Interviewer: The target is a DNA-binding helix-turn-helix domain protein from Bacteroidia, possibly just one domain of it: MKYRTMNRKELAMELDISTSTLWRRMKKLDPVFLEHIKGHSLLLENEVKFIHENVEWRAKWEIGILDRK

The starting binder is an antibody Fv: VH: QVQLQQSGPGLVKPSQTLSLTCGISGDSISKLFVLNNWLRQSPSRGLEWLGRTFFFSGVINDYAVSMKSRITINPDTSRNQFSLQLNSVTPEDTAVYYCARKAFMTPEDNDWQISVWGRGTLVTVSS VL: QSVLTQPPSASGTPGQRVTISCSGSSSNIGKADVNWYQQVPGKPPKLLIYYDKRRPSGVSDRFSGSKSGTSASLAISGLQSEDEADYYCEAIDSSTLATVFGGGTKLTVL

Predicted structure:
Amino acid sequence: MKYRTMNRKELAMELDISTSTLWRRMKKLDPVFLEHIKGHSLLLENEVKFIHENVEWRAKWEIGILDRK
Amino acid sequence: QVQLQQSGPGLVKPSQTLSLTCGISGDSISKLFVLNNWLRQSPSRGLEWLGRTFFFSGVINDYAVSMKSRITINPDTSRNQFSLQLNSVTPEDTAVYYCARKAFMTPEDNDWQISVWGRGTLVTVSS
Amino acid sequence: QSVLTQPPSASGTPGQRVTISCSGSSSNIGKADVNWYQQVPGKPPKLLIYYDKRRPSGVSDRFSGSKSGTSASLAISGLQSEDEADYYCEAIDSSTLATVFGGGTKLTVL
């Protein structure tokens, strides 16, 4: 997957979730990461990649869709 | 497989600088959002986090408030390692020192690698 | 004093279930993932639980984690002699960005 700089609304659209759902899931990310992106209107390419990899997979584990091998 | 190799002297005199290094095999020190931590453990103080270095938009360092005046942690990308410098040591700095990496989950990662620790280095501060 | 509070000791007999508590605050356990570590004497801590309740590959399903509010709990079912170790809880504190630990619990299998 190729990632690009985008805002949180665009990211929620890519993840096929609402902006409020993205916000709730992002609150569970590592506090060090969250502090570093705090107040930024745009998320950089590597930040978007991190959120994709951590928000989507974690949400699927929490509801039992994915098993870790 | 990620492994951490610690090195440095085990005996340091009071008022001198404690210096340790942590080499990384199986992953890059410059991998984004991987937290490279230094910790220590003693019978009287338990496990104590000292600080970390990691890559994000540049190198970021966080230090424990109690250590800020004496501590420096640096990455070395050419040697794939990160270091701890603790100045003006006293006998209360005697402890087993650990380096540890905290990685975040991805589809390709093994979850037992989320938190990888070095074997520890006993550092005694004594005259 | 440790930032997170654990009982200093716990005990049980083989086959029993034991729980170890970890009490924190709204800025750490209340907002951040809790990890649990097992430490056998002479070795570094080993990850047992991450993301409050997930077990790494290779960790027995006898270990489970849970969280409620600002408190977390590690449960060990079917207690075995090899479970005798020190157990630590850990979280990042969102107000300081420090990694904080419990004081550790020495588990004895009788």

Where do they meet?

Designer: On a largely helical surface. The heavy chain (HC) covers target D30, V32, F33, H36 and the stretch from N46 to W57. The light chain (LC) meets target P31, V32, E35, R58 and W61. Numbering is sequential along each chain. The structures are models, so every effect on binding is computed rather than measured.

Interviewer: What does HC F104D do in CDR-H3?

Designer: Predicted affinity falls sharply, and the variant has no reliable placement on the target. The phenylalanine lies against target D30 and F50. Aspartate probably takes away hydrophobic cover for F50 while putting a negative charge beside another.

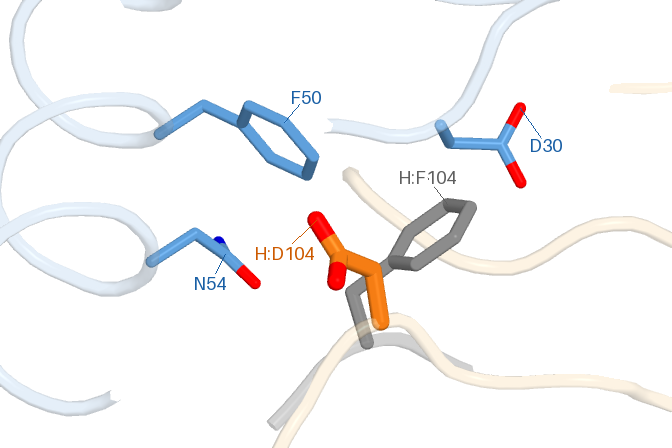
HC F104D is overlaid on the earlier pose near target D30, F50 and N54, with the old side chain gray, the new orange and the target blue. Dashes in these pictures mark polar contacts in a single prediction; a bond that most other predictions lack is treated as absent in the text.

Interviewer: And LC A32G+I92R, in CDR-L1 and CDR-L3?

Designer: The pair is expected to reduce affinity. Glycine gives up alanine's contact with target P31, and arginine leaves isoleucine's place on target P31 and V32 to form a salt bridge with D30. HC K102 loses its own bridge to that aspartate, and LC Y51 leaves target R58. Nonpolar contact seems to be spent merely to exchange salt bridges.

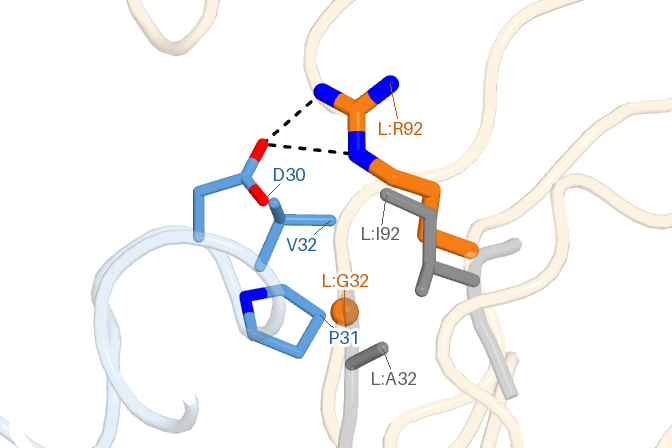
LC A32G+I92R is shown with target D30, P31 and V32.

Interviewer: How does LC R54E+L97Q fare?

Designer: It scores far below the starting design, with no dependable pose. LC R54, in CDR-L2, rests on target W61 and hydrogen-bonds to its backbone, while LC L97, in CDR-L3, touches target P31 and E35. Reversing the charge or making the leucine polar could each be responsible.

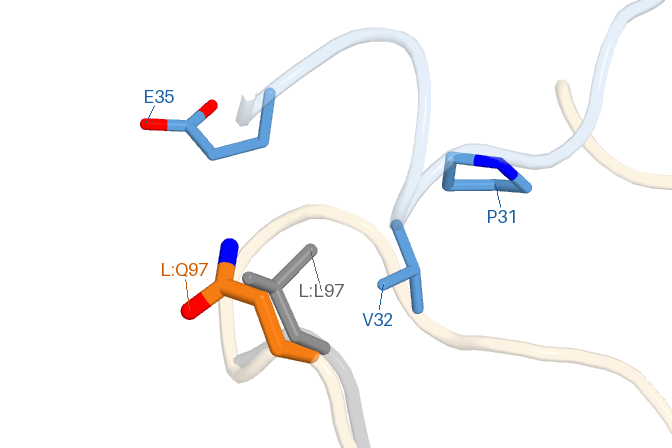
LC L97Q is overlaid on the earlier pose beside target P31, V32 and E35.

Interviewer: What about HC F33I in CDR-H1?

Designer: The modelled interface deteriorates badly, leaving the binding arrangement uncertain. HC F33 nestles against two target phenylalanines, F33 and F50. Isoleucine is also hydrophobic, but its short, branched shape presumably cannot stand in for a flat ring.

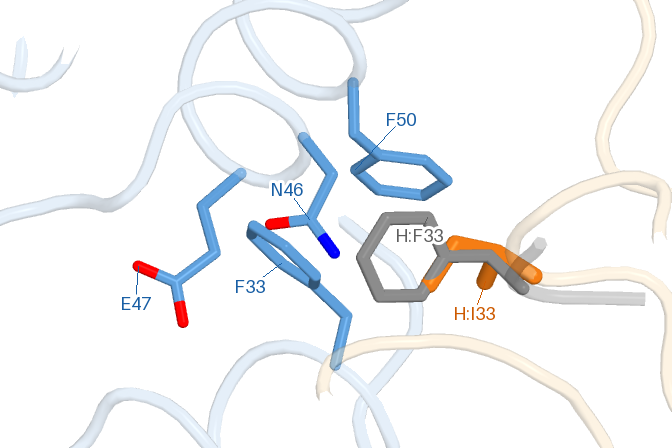
HC F33I appears among target F33, N46, E47 and F50.

Interviewer: Does LC S57T in CDR-L2 matter?

Designer: Predicted affinity is about the same. Neither serine nor threonine keeps a lasting contact with the target, so the added methyl has little to act on. The starting design stays.

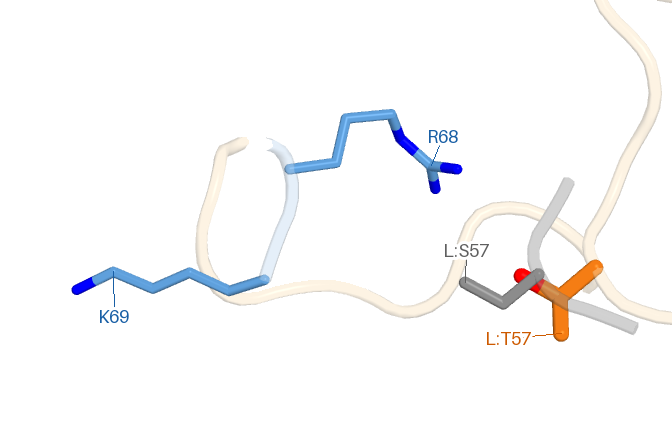
LC S57T is shown with target R68 and K69.

Interviewer: And HC L35Q+LC S57V?

Designer: It scores level with the starting design and is not kept. In CDR-H1, glutamine touches target V32 as leucine does, suggesting some tolerance for polarity. The valine only grazes target R68, and HC F56 picks up target I37 without evident benefit.

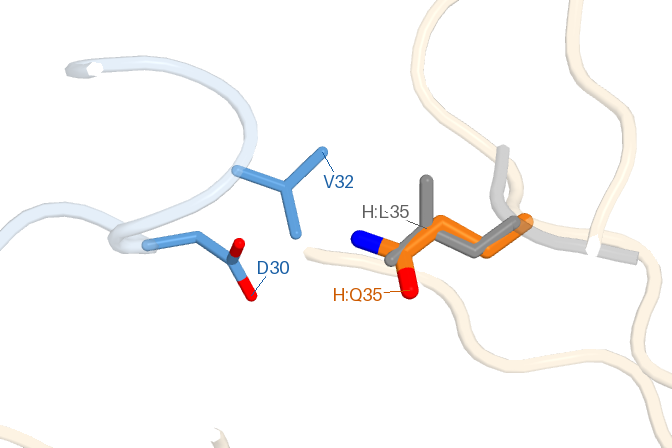
HC L35Q sits near target D30 and V32.

Interviewer: What happens with HC F33L?

Designer: It is predicted to impair binding severely, and no trustworthy pose emerges. Leucine branches farther from the backbone than isoleucine, yet fares similarly. Together they suggest that the spot beside target F33 and F50 needs an aromatic ring's size and shape.

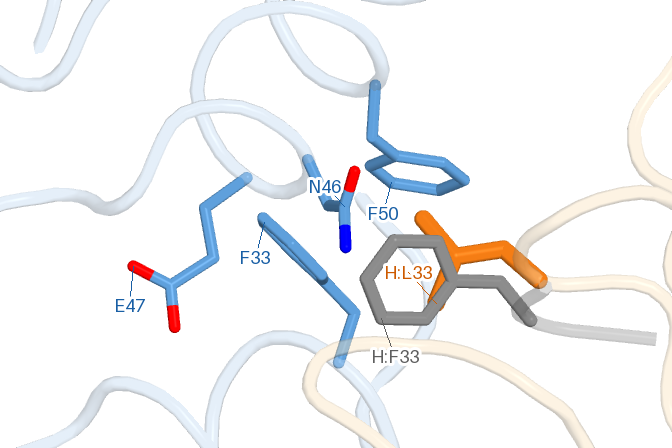
HC F33L is drawn with target F33, N46, E47 and F50.

Interviewer: And HC F104M?

Designer: Predicted affinity rises, making this the best design so far. Methionine keeps target D30 and F50 and adds V32. HC F33 gains target N46, and HC M105 gains N54. The HC K102 salt bridge goes, as do contacts from HC P107 to target W57 and LC A32 to target P31. Set beside the aspartate result, this suggests a hydrophobic position where flexibility helps the fit.

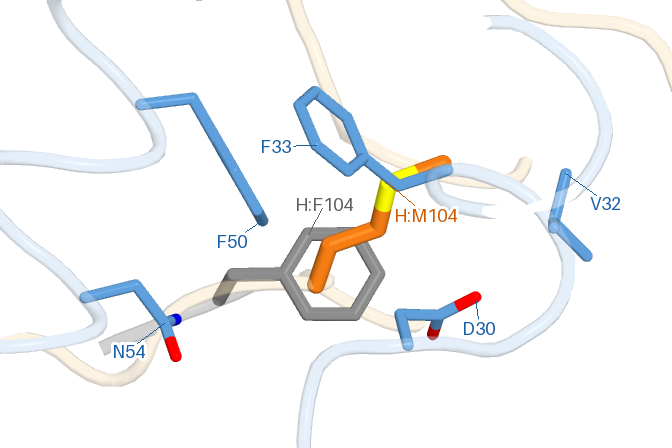
HC F104M is shown amid target D30, V32, F33, F50 and N54.

Interviewer: On that background, what does HC S57Q+M105L do?

Designer: The modelled interface deteriorates greatly, and the antibody cannot be placed with confidence. HC S57, in CDR-H2, skims target L44 and N46, while HC M105, in CDR-H3, leans on target E53 and N54. Glutamine might crowd its neighbours, or leucine might lack methionine's reach; the pair cannot separate these.

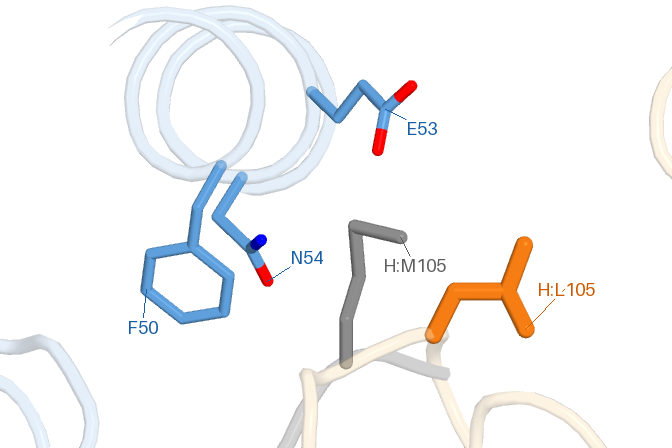
HC M105L appears beside target F50, E53 and N54.

Interviewer: What about HC L35F+W112R?

Designer: This is expected to enhance affinity, and both replacements are carried forward. Phenylalanine retains leucine's contact with target V32 and extends to D30, while LC L97 also gains V32. HC 112, in CDR-H3, has no stable target contact with either residue. Fuller coverage by the ring is plausible, although arginine could contribute indirectly.

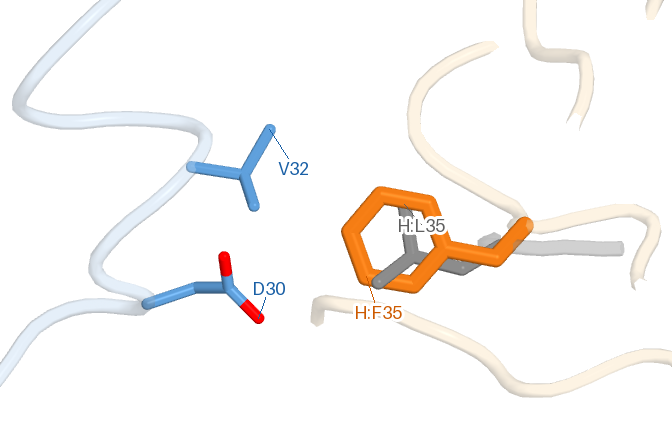
HC L35F is drawn with target D30 and V32.

Interviewer: And HC T106E+P107T in CDR-H3?

Designer: The prediction hardly changes, so neither is adopted. T106 only brushes target N54 and W57, whereas the longer glutamate lies against W57. HC 107 stays clear of the target either way. The added contact brings no apparent net gain.

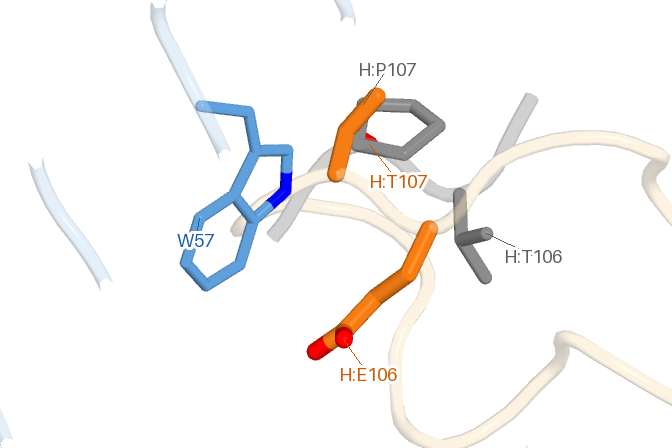
HC T106E+P107T is shown near target W57.

Interviewer: How does LC A32Q compare?

Designer: It scores above the best design so far and takes its place. Alanine by now hardly reaches target P31, but glutamine settles against it. LC L97 gains P31 too, and HC M105 gains target D30 and W57, though LC I92 loses target V32. The longer side chain may help seat both chains.

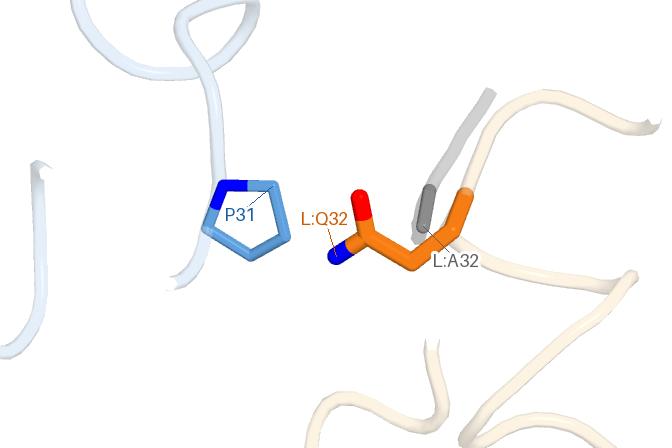
LC A32Q is shown with target P31.

Interviewer: What does HC T106E do alone on this design?

Designer: Predicted affinity falls steeply. Glutamate again turns a glancing touch on target W57 into a fuller one, and LC R54 gains W57. But HC M105 loses target L29, D30 and W57, shifting to E53, so glutamate may displace a more useful neighbour. The earlier neutral variant had HC P107T and lacked LC A32Q; either difference could explain the contrast.

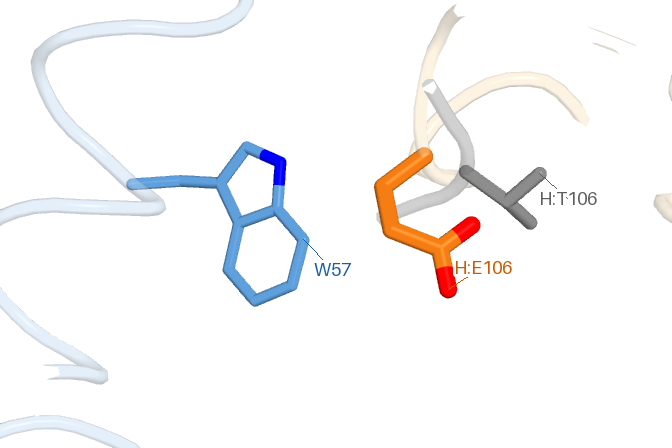
HC T106E is drawn beside target W57.

Interviewer: And LC T99E in CDR-L3?

Designer: It is predicted to impair binding. Neither residue holds a target contact, yet HC M105 again loses target D30 and W57. The effect looks indirect, and the contacts do not reveal how it travels.

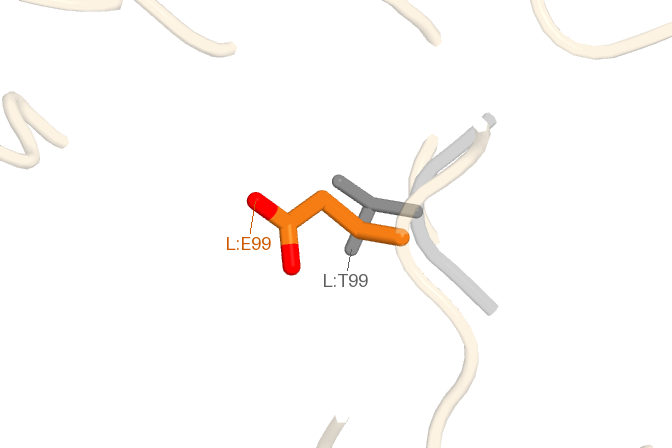
LC T99E is shown with no target residue close enough to draw.

Interviewer: What comes of HC F56L+Q113A?

Designer: The modelled interface improves, and both join the best design so far. In CDR-H2, leucine keeps target F33, H36 and E47, drops I37 and adds a backbone hydrogen bond to N46. HC L32 and F33 gain target K49, and HC S57 gains target L44, while HC F33 leaves target F33. The smaller side chain may let the loop settle closer. HC 113, in CDR-H3, makes no steady contact before or after, but its contribution is not isolated.

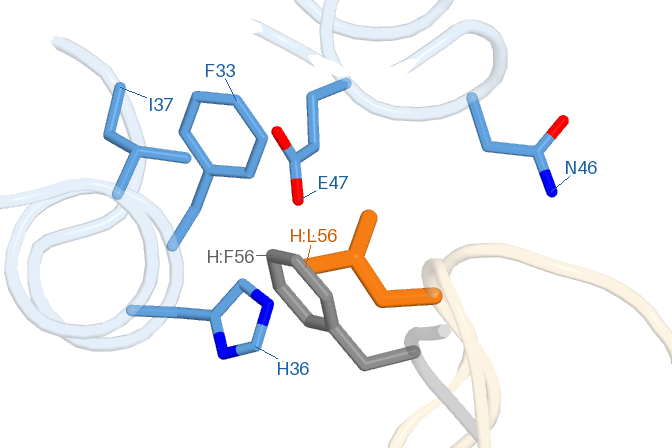
HC F56L appears among target F33, H36, I37, N46 and E47.

Interviewer: And HC L32M+LC K53N?

Designer: That variant scores far below the best design so far. In CDR-H1, methionine keeps target N46 but loses leucine's contact with K49. In CDR-L2, asparagine scarcely reaches target W61, which the longer lysine lies against. HC E108 gains target W57, but HC M105 loses D30 and W57. Several losses probably add up.

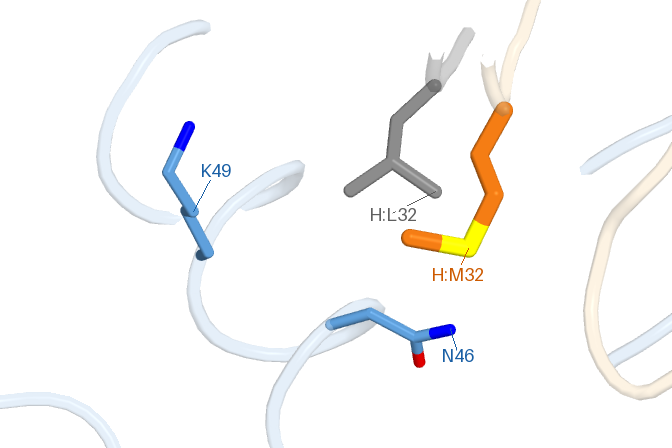
HC L32M is shown with target N46 and K49.

Interviewer: What about HC S57I?

Designer: Predicted affinity holds about steady, so serine stays. Serine now touches target L44 and hydrogen-bonds to E47. Isoleucine contacts both without that bond, apparently an even trade. There is room for a larger residue, at least on this background.

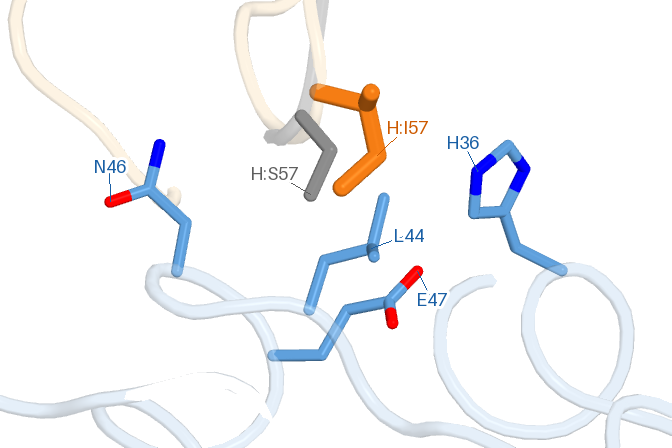
HC S57I is drawn with target H36, L44, N46 and E47.

Interviewer: And HC L32I+LC R54K?

Designer: The combination is expected to reduce affinity. Isoleucine keeps target K49 but loses N46, and lysine loses arginine's contact with target W61. Both replacements preserve chemical class, so shape is the likely issue: leucine's branching, arginine's flat tip, or both.

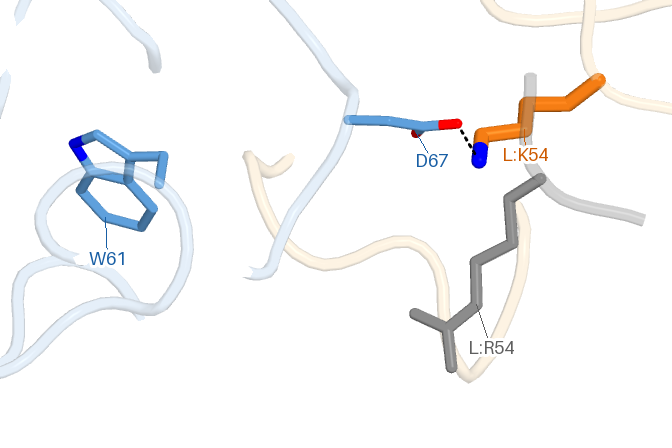
LC R54K appears with target W61 and D67.

Interviewer: Which design is best overall?

Designer: The one carrying HC L35F+F56L+F104M+W112R+Q113A and LC A32Q. It scores far above the start, with a confidently modelled interface: VH: QVQLQQSGPGLVKPSQTLSLTCGISGDSISKLFVFNNWLRQSPSRGLEWLGRTFFLSGVINDYAVSMKSRITINPDTSRNQFSLQLNSVTPEDTAVYYCARKAMMTPEDNDRAISVWGRGTLVTVSS VL: QSVLTQPPSASGTPGQRVTISCSGSSSNIGKQDVNWYQQVPGKPPKLLIYYDKRRPSGVSDRFSGSKSGTSASLAISGLQSEDEADYYCEAIDSSTLATVFGGGTKLTVL

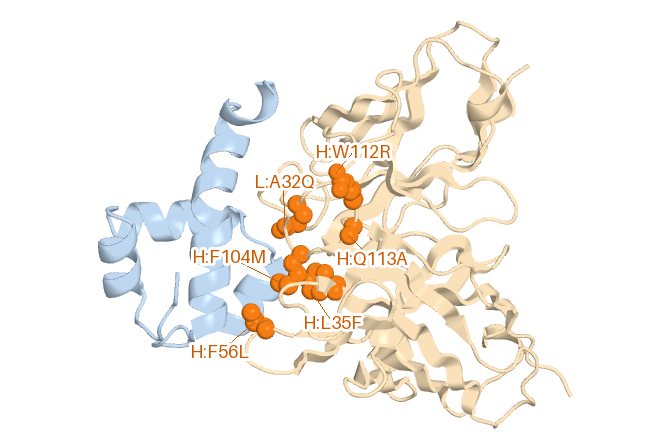
The whole final complex shows the target in pale blue, the binder in pale orange and the changed side chains as orange spheres.

Interviewer: What does this target want from a binder?

Designer: The predictions favor well-fitted, mostly hydrophobic coverage around target D30, V32 and F50. That means an aromatic ring at HC 33 and a flexible methionine at HC 104. Methionine at HC 105 spans from target D30 to W57, and losing those contacts repeatedly accompanies lower predicted affinity.

Around target P31 and V32, they favor glutamine at LC 32 alongside nonpolar LC I92 and L97. Target W61 appears suited to the long side chains of LC K53 and R54, and LC D33 pairs with target R58. Phenylalanine at HC 35 and leucine at HC 32 and 56 also belong to the favored set, though their evidence comes from paired replacements. HC 57 accepts serine or isoleucine.

The predictions argue against aliphatic substitutes for HC F33, aspartate at HC 104, and glutamate alone at HC 106 or LC 99. They also discourage trading nonpolar contact for a salt bridge to target D30, or assuming that a chemically similar side chain will fit the same way.